Engineer: The target is a 14-3-3 domain-containing protein from Euteleostomi: MVDREQLVQKARLAEQAERYDDMAAAMKSVTELNEALSNEERNLLSVAYKNKTTADGNEKKIEMVRAYREKIEKELEAVCQDVLNLLDDFLIKNCNETQHESKVFYLKMKGDYYRYLAEQGTYAAHSPIRLGLALNYSVFYYEIQNAPEQACLLAKTAFDDAIAELDTLNEDSYKDSTLIMQLLRDNLTLWTSDQQDEDAGEGNN

The starting minibinder is: MSARPLEILAHLKRLADGVENPRIKMLVELMIYNMDYLYIRAERKYAAADPEGQRRVEARLMRQLMYYRNAILEIIEAHQ

Predicted complex (target, then binder):
């Protein structure tokens, strides 16, 4: 029976050795114990999976971009789904108290992982995934970080960049992209109104 | 707070599990993720509010969640 502390120590040693597959496996095992993770354990989990996807992107086995693009995308999506399953099935599910800090960490981890995928691929400013990530980070800044200026700037920048490239939209993603652009614009409008209502003495004093 | 917001989130997560296109699934999951942020903020405000404030917080949350829900359903239906 491998105890929790041994698994965490294995993850620390694996990090020092730059063996991120081993690090991820250890932290996956810790997560599957179905108990809340400490701040250190959450960070180890996040680091392990971030570096696991980076290491996959650095290998020299990619020789034919067209032939392997779909396969590589499927592999990246599989790693992402593995992390999302851990978050949904164990980590977030077990945060049923007033543990808002833990929920924020796990939700930020989800957003960071999606951002990594966007940075690995060539995403146009109008792509649904890039727009969805911008929406996600803008909402995080507004709702969680209480940083309305940063949130509005990020949402406006994403919207404007997408508008500037709108003539390159393909038919397959046009409806999705414009829908998310509408969400960004609607958030900007709502957030401006909220700032005015907040000045008028909303009950958050 | 009522169970209604969490029921909406749970239902959307089940629908996302059924999406076969990996890119569409990822997009839908990102949008549900935004709804998690909205819920967390509302839960904090609800806990600090009097009964009238609690009703306002829940009503605002439900409007925001229904807006995202309708957008998510539109994407899922477009790719069925």
């Amino acid at each position: 029976m491998v105890d929790r502390e041994q698994l965490v120590q294995k993850a620390r040693l694996a990090e020092q050795a730059e063996r991120y597959d081993d690090m991820a496996a250890a932290m996956k095992s810790v997560t599957e114990l179905n108990e809340a993770l400490s701040n250190e354990e959450r960070n180890l989990l996040s680091v392990a999976y971030k570096n696991k996807t980076t290491a996959d992107g650095n290998e020299k086995k990619i020789e034919m971009v067209r032939a392997y693009r779909e396969k590589i995308e499927k592999e990246l999506e599989a790693v992402c789904q593995d992390v999302l399953n851990l978050l949904d099935d164990f980590l977030i599910k077990n945060c049923n108290e007033t543990q808002h800090e833990s929920k924020v960490f796990y939700l930020k981890m989800k957003g960071d992982y999606y951002r990594y995928l966007a940075e690995q691929g060539t995403y146009a400013a109008h792509s649904p995934i890039r727009l969805g990530l911008a929406l996600n980070y803008s909402v995080f800044y507004y709702e969680i970080q209480n940083a309305p200026e940063q949130a509005c700037l990020l949402a406006k920048t994403a919207f404007d960049d997408a508008i500037a490239e709108l003539d390159t939209l393909n038919e397959d993603s046009y409806k999705d992209s414009t829908l998310i652009m509408q969400l960004l614009r609607d958030n900007l409008t709502l957030w401006t109104s909220d700032q005015q209502d907040e000045d008028a003495g909303e009950g958050n004093n | 707070m009522s169970a209604r917001p969490l029921e909406i989130l749970a239902h959307l997560k089940r629908l996302a599990d059924g999406v076969e296109n990996p890119r569409i699934k990822m997009l839908v999951e990102l949008m549900i993720y935004n709804m998690d942020y909205l819920y967390i903020r509302a839960e904090r405000k609800y806990a600090a509010a009097d009964p009238e404030g609690q009703r306002r917080v829940e009503a605002r949350l439900m409007r925001q969640l229904m807006y995202y829900r309708n957008a998510i359903l539109e994407i899922i239906e477009a790719h069925q």

Analyst: Every structure and outcome here is a prediction from a modeled interface, not a measurement.

Engineer: What comes of changing binder lysine 25 to histidine? The lysine has no lasting contact with the target.

Analyst: The variant ranks lower than the start, which remains our reference. His25 finds no partner either, and binder Tyr33 loses its packing against target Gly111. The contacts at position 25 don't explain the drop.

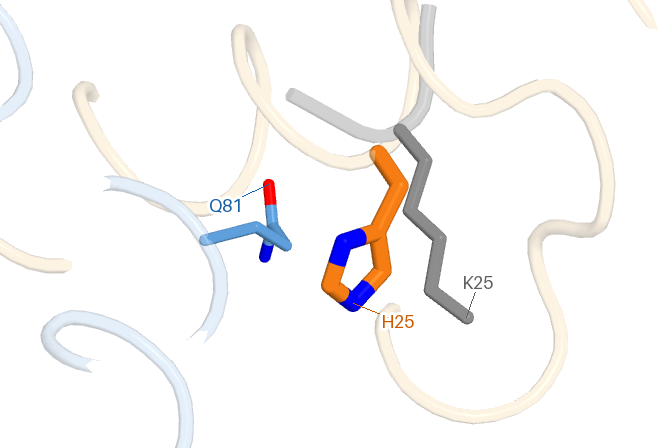
Lysine 25 to histidine, with the old side chain gray, the new one orange and target Gln81 blue. These views use one predicted model apiece and draw its polar contacts as dashes; the discussion ignores those that don't recur across predictions.

Engineer: And arginine 23 to isoleucine? The arginine only grazes target Glu77, Tyr123 and Ile129.

Analyst: That ranks far lower, and the binder can't be placed reliably. Such light contacts hardly account for so large a loss.

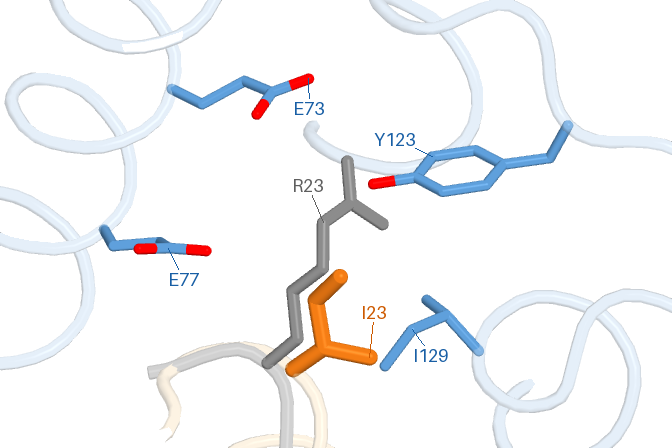
Arginine 23 to isoleucine, laid onto the reference pose, with target Glu73, Glu77, Tyr123 and Ile129.

Engineer: Binder Asn34 lies against target Leu135, Asn136 and Val139, hydrogen bonding to Asn136. What about asparagine 34 to histidine?

Analyst: It ranks far lower than the reference. His34 touches target Leu135 and Leu183, giving up Asn136 and Val139. Binder Met31 and Tyr68 gain packing on target Ile180 and Leu183, respectively, but the ring may be too bulky for the asparagine's place.

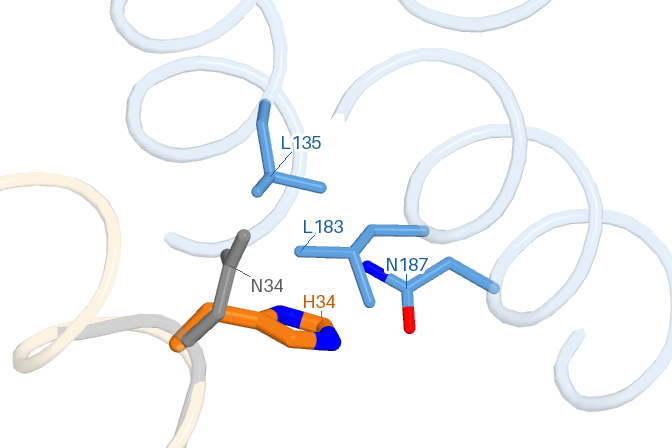
Asparagine 34 to histidine, with the old binder laid onto the new pose beside target Leu135, Leu183 and Asn187.

Engineer: How does leucine 27 to glycine fare? The leucine rests on target Pro128 and Ile180.

Analyst: Much lower in rank, with no dependable pose. Glycine removes the hydrophobic side chain and probably loosens the binder's second helix too.

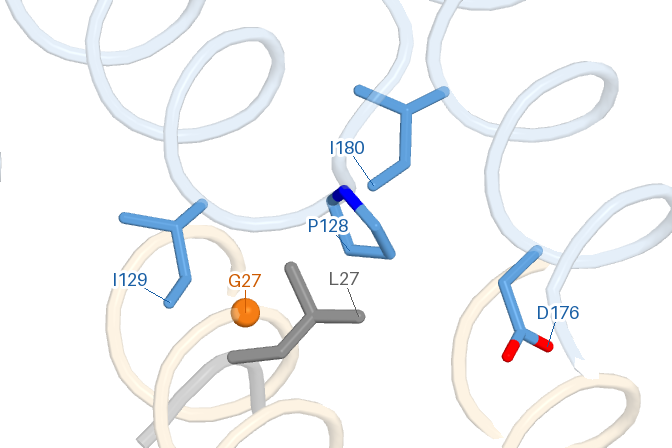
Leucine 27 to glycine, with target Pro128, Ile129, Asp176 and Ile180.

Engineer: Back at the arginine that skims target Glu77, Tyr123 and Ile129, what does arginine 23 to proline do?

Analyst: This variant ranks far lower, and its placement is uncertain. Proline restricts the backbone and might distort the beginning of the second helix.

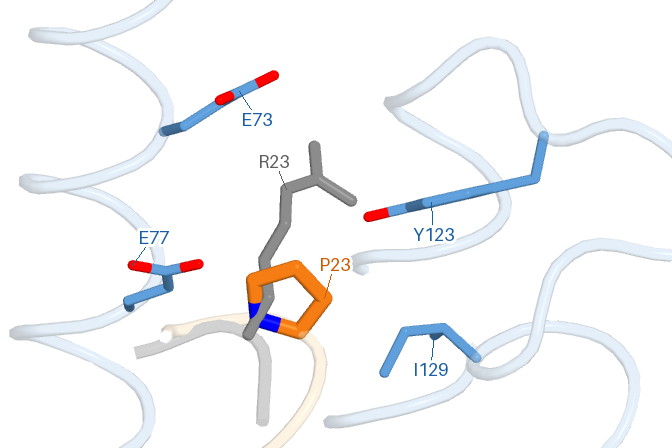
Arginine 23 to proline, laid onto the reference pose, with target Glu73, Glu77, Tyr123 and Ile129.

Engineer: Take leucine 30 to valine. The leucine sits against target Tyr114, Gly132, Leu133 and Asn136.

Analyst: Valine ranks lower. It keeps the other partners but loses Asn136, so the leucine's extra reach seems to matter.

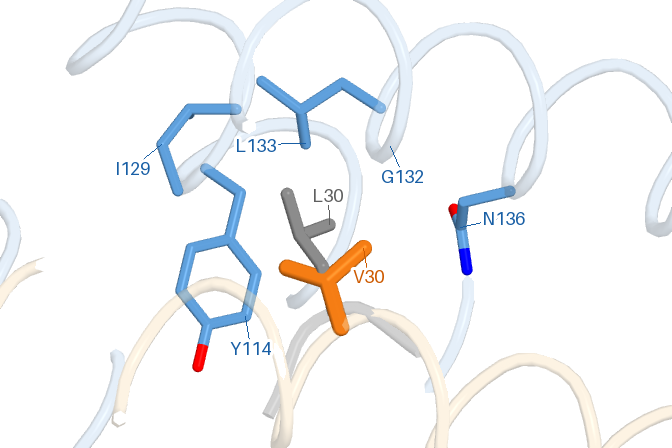
Leucine 30 to valine, with target Tyr114, Ile129, Gly132, Leu133 and Asn136.

Engineer: What about arginine 23 to alanine, at that same lightly touching position?

Analyst: It ranks far lower, again without a trustworthy pose. Alanine is small and suits helices, so bulk or backbone strain can't be the whole story. Isoleucine, proline and alanine are all nonpolar, which suggests this position prefers a polar or charged group.

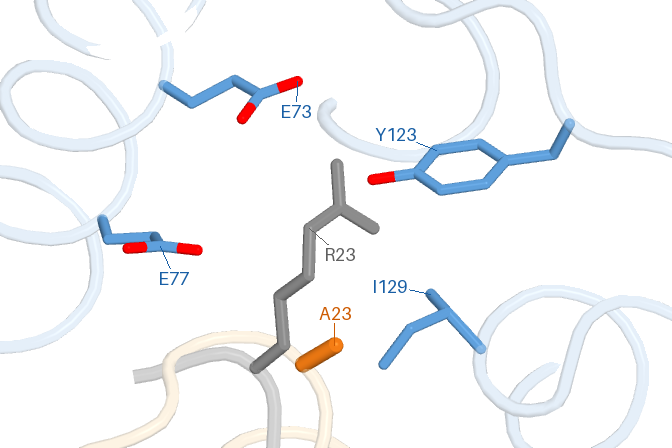
Arginine 23 to alanine, laid onto the reference pose, with target Glu73, Glu77, Tyr123 and Ile129.

Engineer: And arginine 23 to aspartate, reversing the charge beside target Glu77, Tyr123 and Ile129?

Analyst: That ranks higher and becomes the reference. Asp23 only brushes Tyr123 and Ile129, while binder Arg41 gains a hydrogen bond to the backbone of target Glu143. Aspartate keeps the position charged, and negative charge often stabilizes a helix's first turn, so the benefit may lie within the binder.

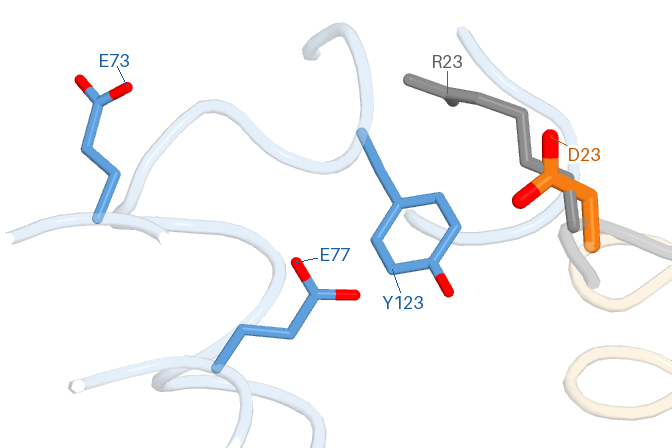
Arginine 23 to aspartate, with target Glu73, Glu77 and Tyr123.

Engineer: On the binder's third helix, Ile75 leans on target Leu179. What happens with isoleucine 75 to glutamate?

Analyst: The ranking is far lower. Glu75 holds no steady contact, and the binder shifts. Its Leu30 leaves target Tyr114, its Tyr33 stops packing against target Lys110, and its Asn34 loses the hydrogen bond to target Asn136. A charge is probably unwelcome on the hydrophobic surface around Leu179.

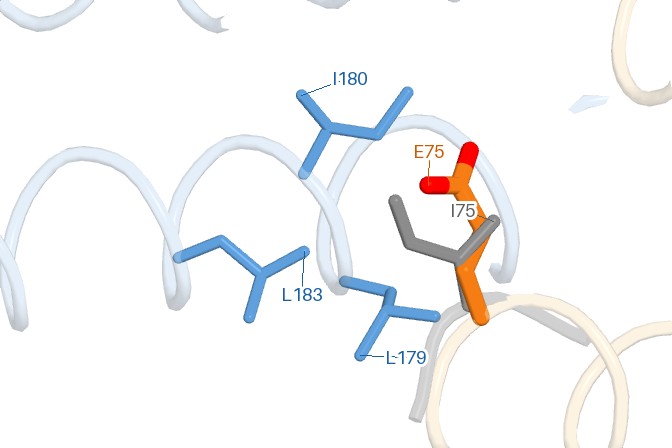
Isoleucine 75 to glutamate, with the old binder laid onto the new pose beside target Leu179, Ile180 and Leu183.

Engineer: How about asparagine 34 to tyrosine, where the asparagine meets target Leu135, Asn136 and Val139?

Analyst: Tyrosine ranks far lower, and no clear pose emerges. Together with histidine, it suggests there is little room for a ring.

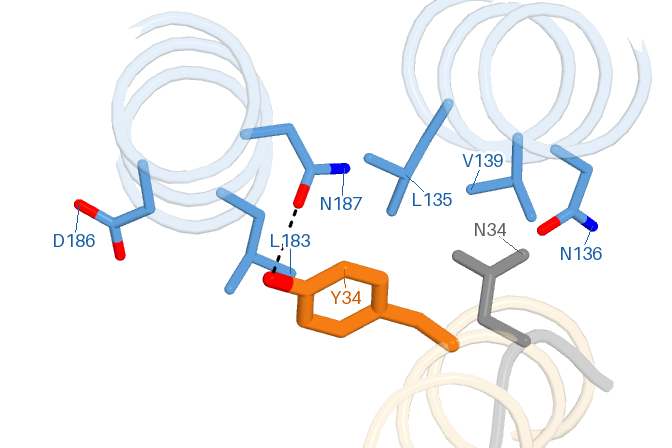
Asparagine 34 to tyrosine, with target Leu135, Asn136, Val139, Leu183, Asp186 and Asn187.

Engineer: Binder Glu29 hydrogen bonds to target Tyr114 and lies near target Asp88. What does glutamate 29 to asparagine give?

Analyst: About the same rank, so Glu29 stays. Asn29 has no stable contact. Relief from the neighboring negative charge may offset the lost hydrogen bond.

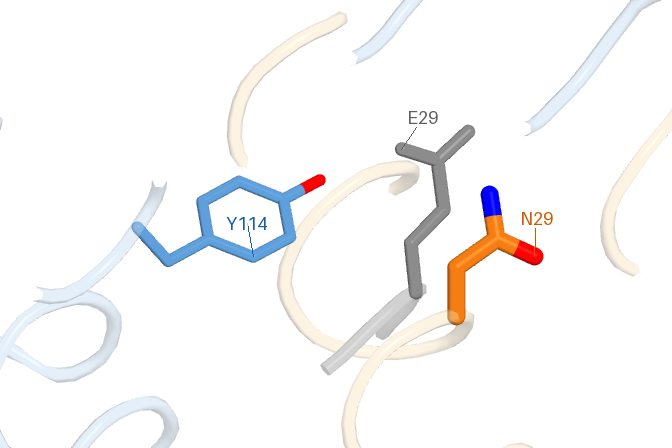
Glutamate 29 to asparagine, with target Tyr114.

Engineer: And asparagine 34 to alanine, replacing the side chain that hydrogen bonds to target Asn136?

Analyst: It ranks higher, and Ala34 joins Asp23 in the reference. The alanine touches only target Val139. Binder Leu38, Ile40 and Tyr68 gain packing on target Val139, Val104 and Leu135, respectively, though binder Ala71 leaves target Leu179. Given the results with both rings, a small residue probably lets the helix settle better, outweighing the hydrogen bond.

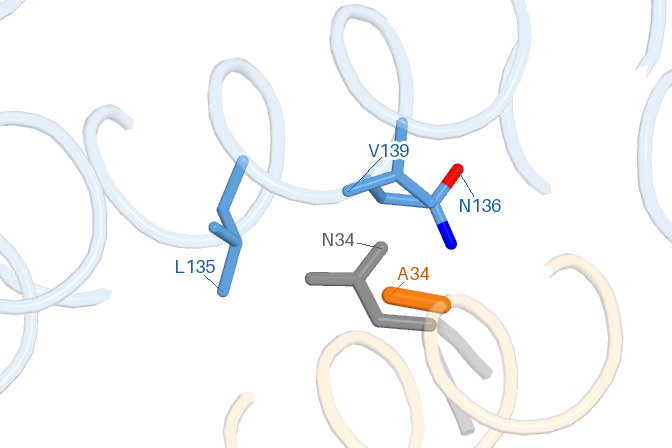
Asparagine 34 to alanine, with target Leu135, Asn136 and Val139.

Engineer: Binder Tyr33 now lies against target Leu107 and Lys110, hydrogen bonding to the lysine. What about tyrosine 33 to aspartate?

Analyst: The variant ranks higher, so this edit is carried forward too. Asp33 keeps both partners and forms a salt bridge with Lys110, although binder Arg41 loses its hydrogen bond to the target's Glu143 backbone. The new charge pair likely explains the gain.

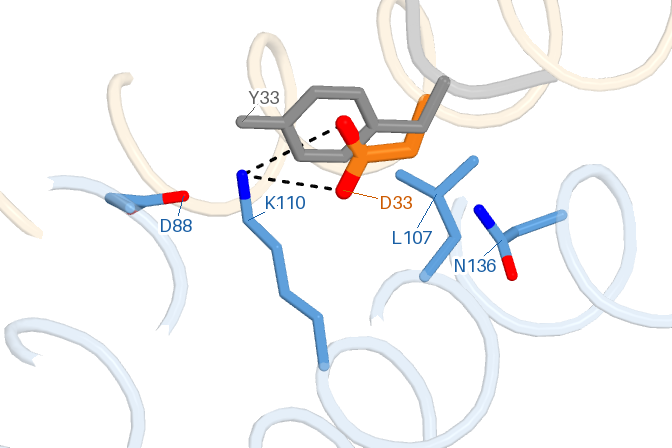
Tyrosine 33 to aspartate, with target Asp88, Leu107, Lys110 and Asn136.

Engineer: What of isoleucine 40 to aspartate? The isoleucine nestles among target His100, Lys103, Val104 and Ile144.

Analyst: That one ranks lower. Asp40 merely grazes Ile144. Binder Tyr37 and Gln64 pick up target Asn136 and Leu190, respectively, but binder Asp36 leaves target Leu107, and hydrogen bonds to target His100 and the Lys108 backbone disappear. This patch appears to need hydrophobic bulk despite the nearby lysine.

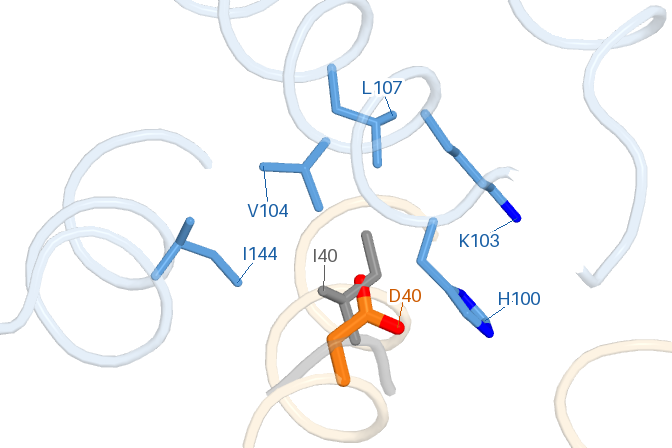
Isoleucine 40 to aspartate, with target His100, Lys103, Val104, Leu107 and Ile144.

Engineer: Binder Met26 touches target Tyr114, Leu117 and Ile129. How does methionine 26 to leucine compare?

Analyst: It ranks roughly level, and the reference keeps methionine. Leu26 trades target Leu117 for Tyr123. Binder Asp23 and His79 gain packing while binder Leu30 and Asp33 lose some, so the changes plausibly cancel.

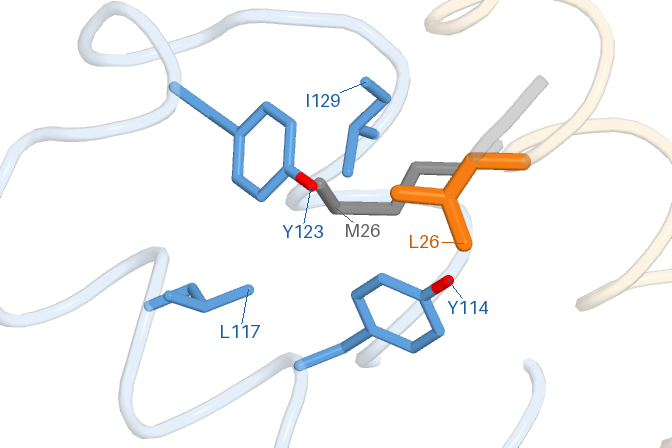
Methionine 26 to leucine, with target Tyr114, Leu117, Tyr123 and Ile129.

Engineer: And glutamate 43 to glutamine? The glutamate sits near target Glu97 and both packs against and hydrogen bonds to target His100.

Analyst: The rank is essentially unchanged, so Glu43 remains. Gln43 keeps the His100 interactions without the like charge near Glu97, while binder Ile75 loses its packing on target Leu179. Charge seems to matter little at position 43.

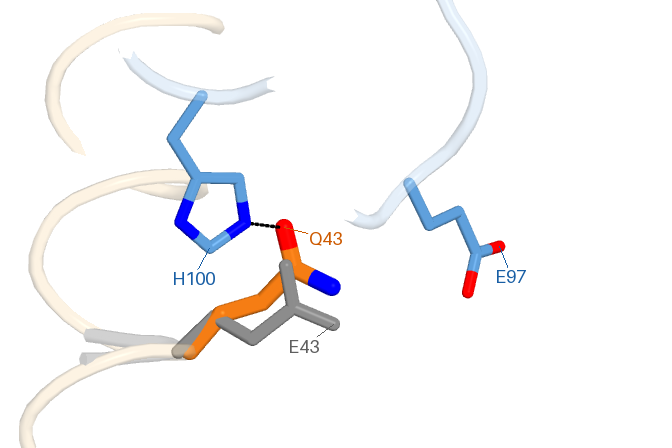
Glutamate 43 to glutamine, with target Glu97 and His100.

Engineer: Which design is best overall?

Analyst: The one combining arginine 23 to aspartate, tyrosine 33 to aspartate and asparagine 34 to alanine. It ranks far higher than the start, and its interface is predicted with confidence.

Its sequence is: MSARPLEILAHLKRLADGVENPDIKMLVELMIDAMDYLYIRAERKYAAADPEGQRRVEARLMRQLMYYRNAILEIIEAHQ

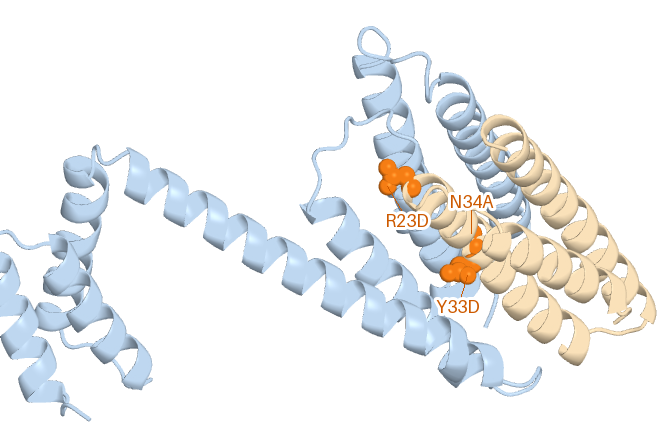
The final complex, with the target pale blue, the binder pale orange and the side chains that differ from the start as orange spheres.

Engineer: So what does this target want from a binder?

Analyst: The predictions favor a hydrophobic face on the binder's second helix: Leu27 on target Pro128 and Ile180, Leu30 reaching target Asn136, and Ile40 against target Val104 and Ile144. Along that helix they prefer a small residue at 34, an acid at 33 to pair with target Lys110, and a charged residue at 23, with aspartate the best tried. Binder Tyr37 also lies against target Leu107, Val139, Phe140 and Ile144, though no variant tests it.

On the third helix, they favor hydrophobic Ile75 by target Leu179. Binder Arg60, Tyr67 and Tyr68 add untested polar links to target Asp194, Asp186 and Asn187, respectively. Binder positions 26, 29 and 43 tolerate the modest edits tried.

For better predicted binding, avoid rings at 34, nonpolar residues at 23, shorter side chains at 27 and 30, and acids at 40 and 75.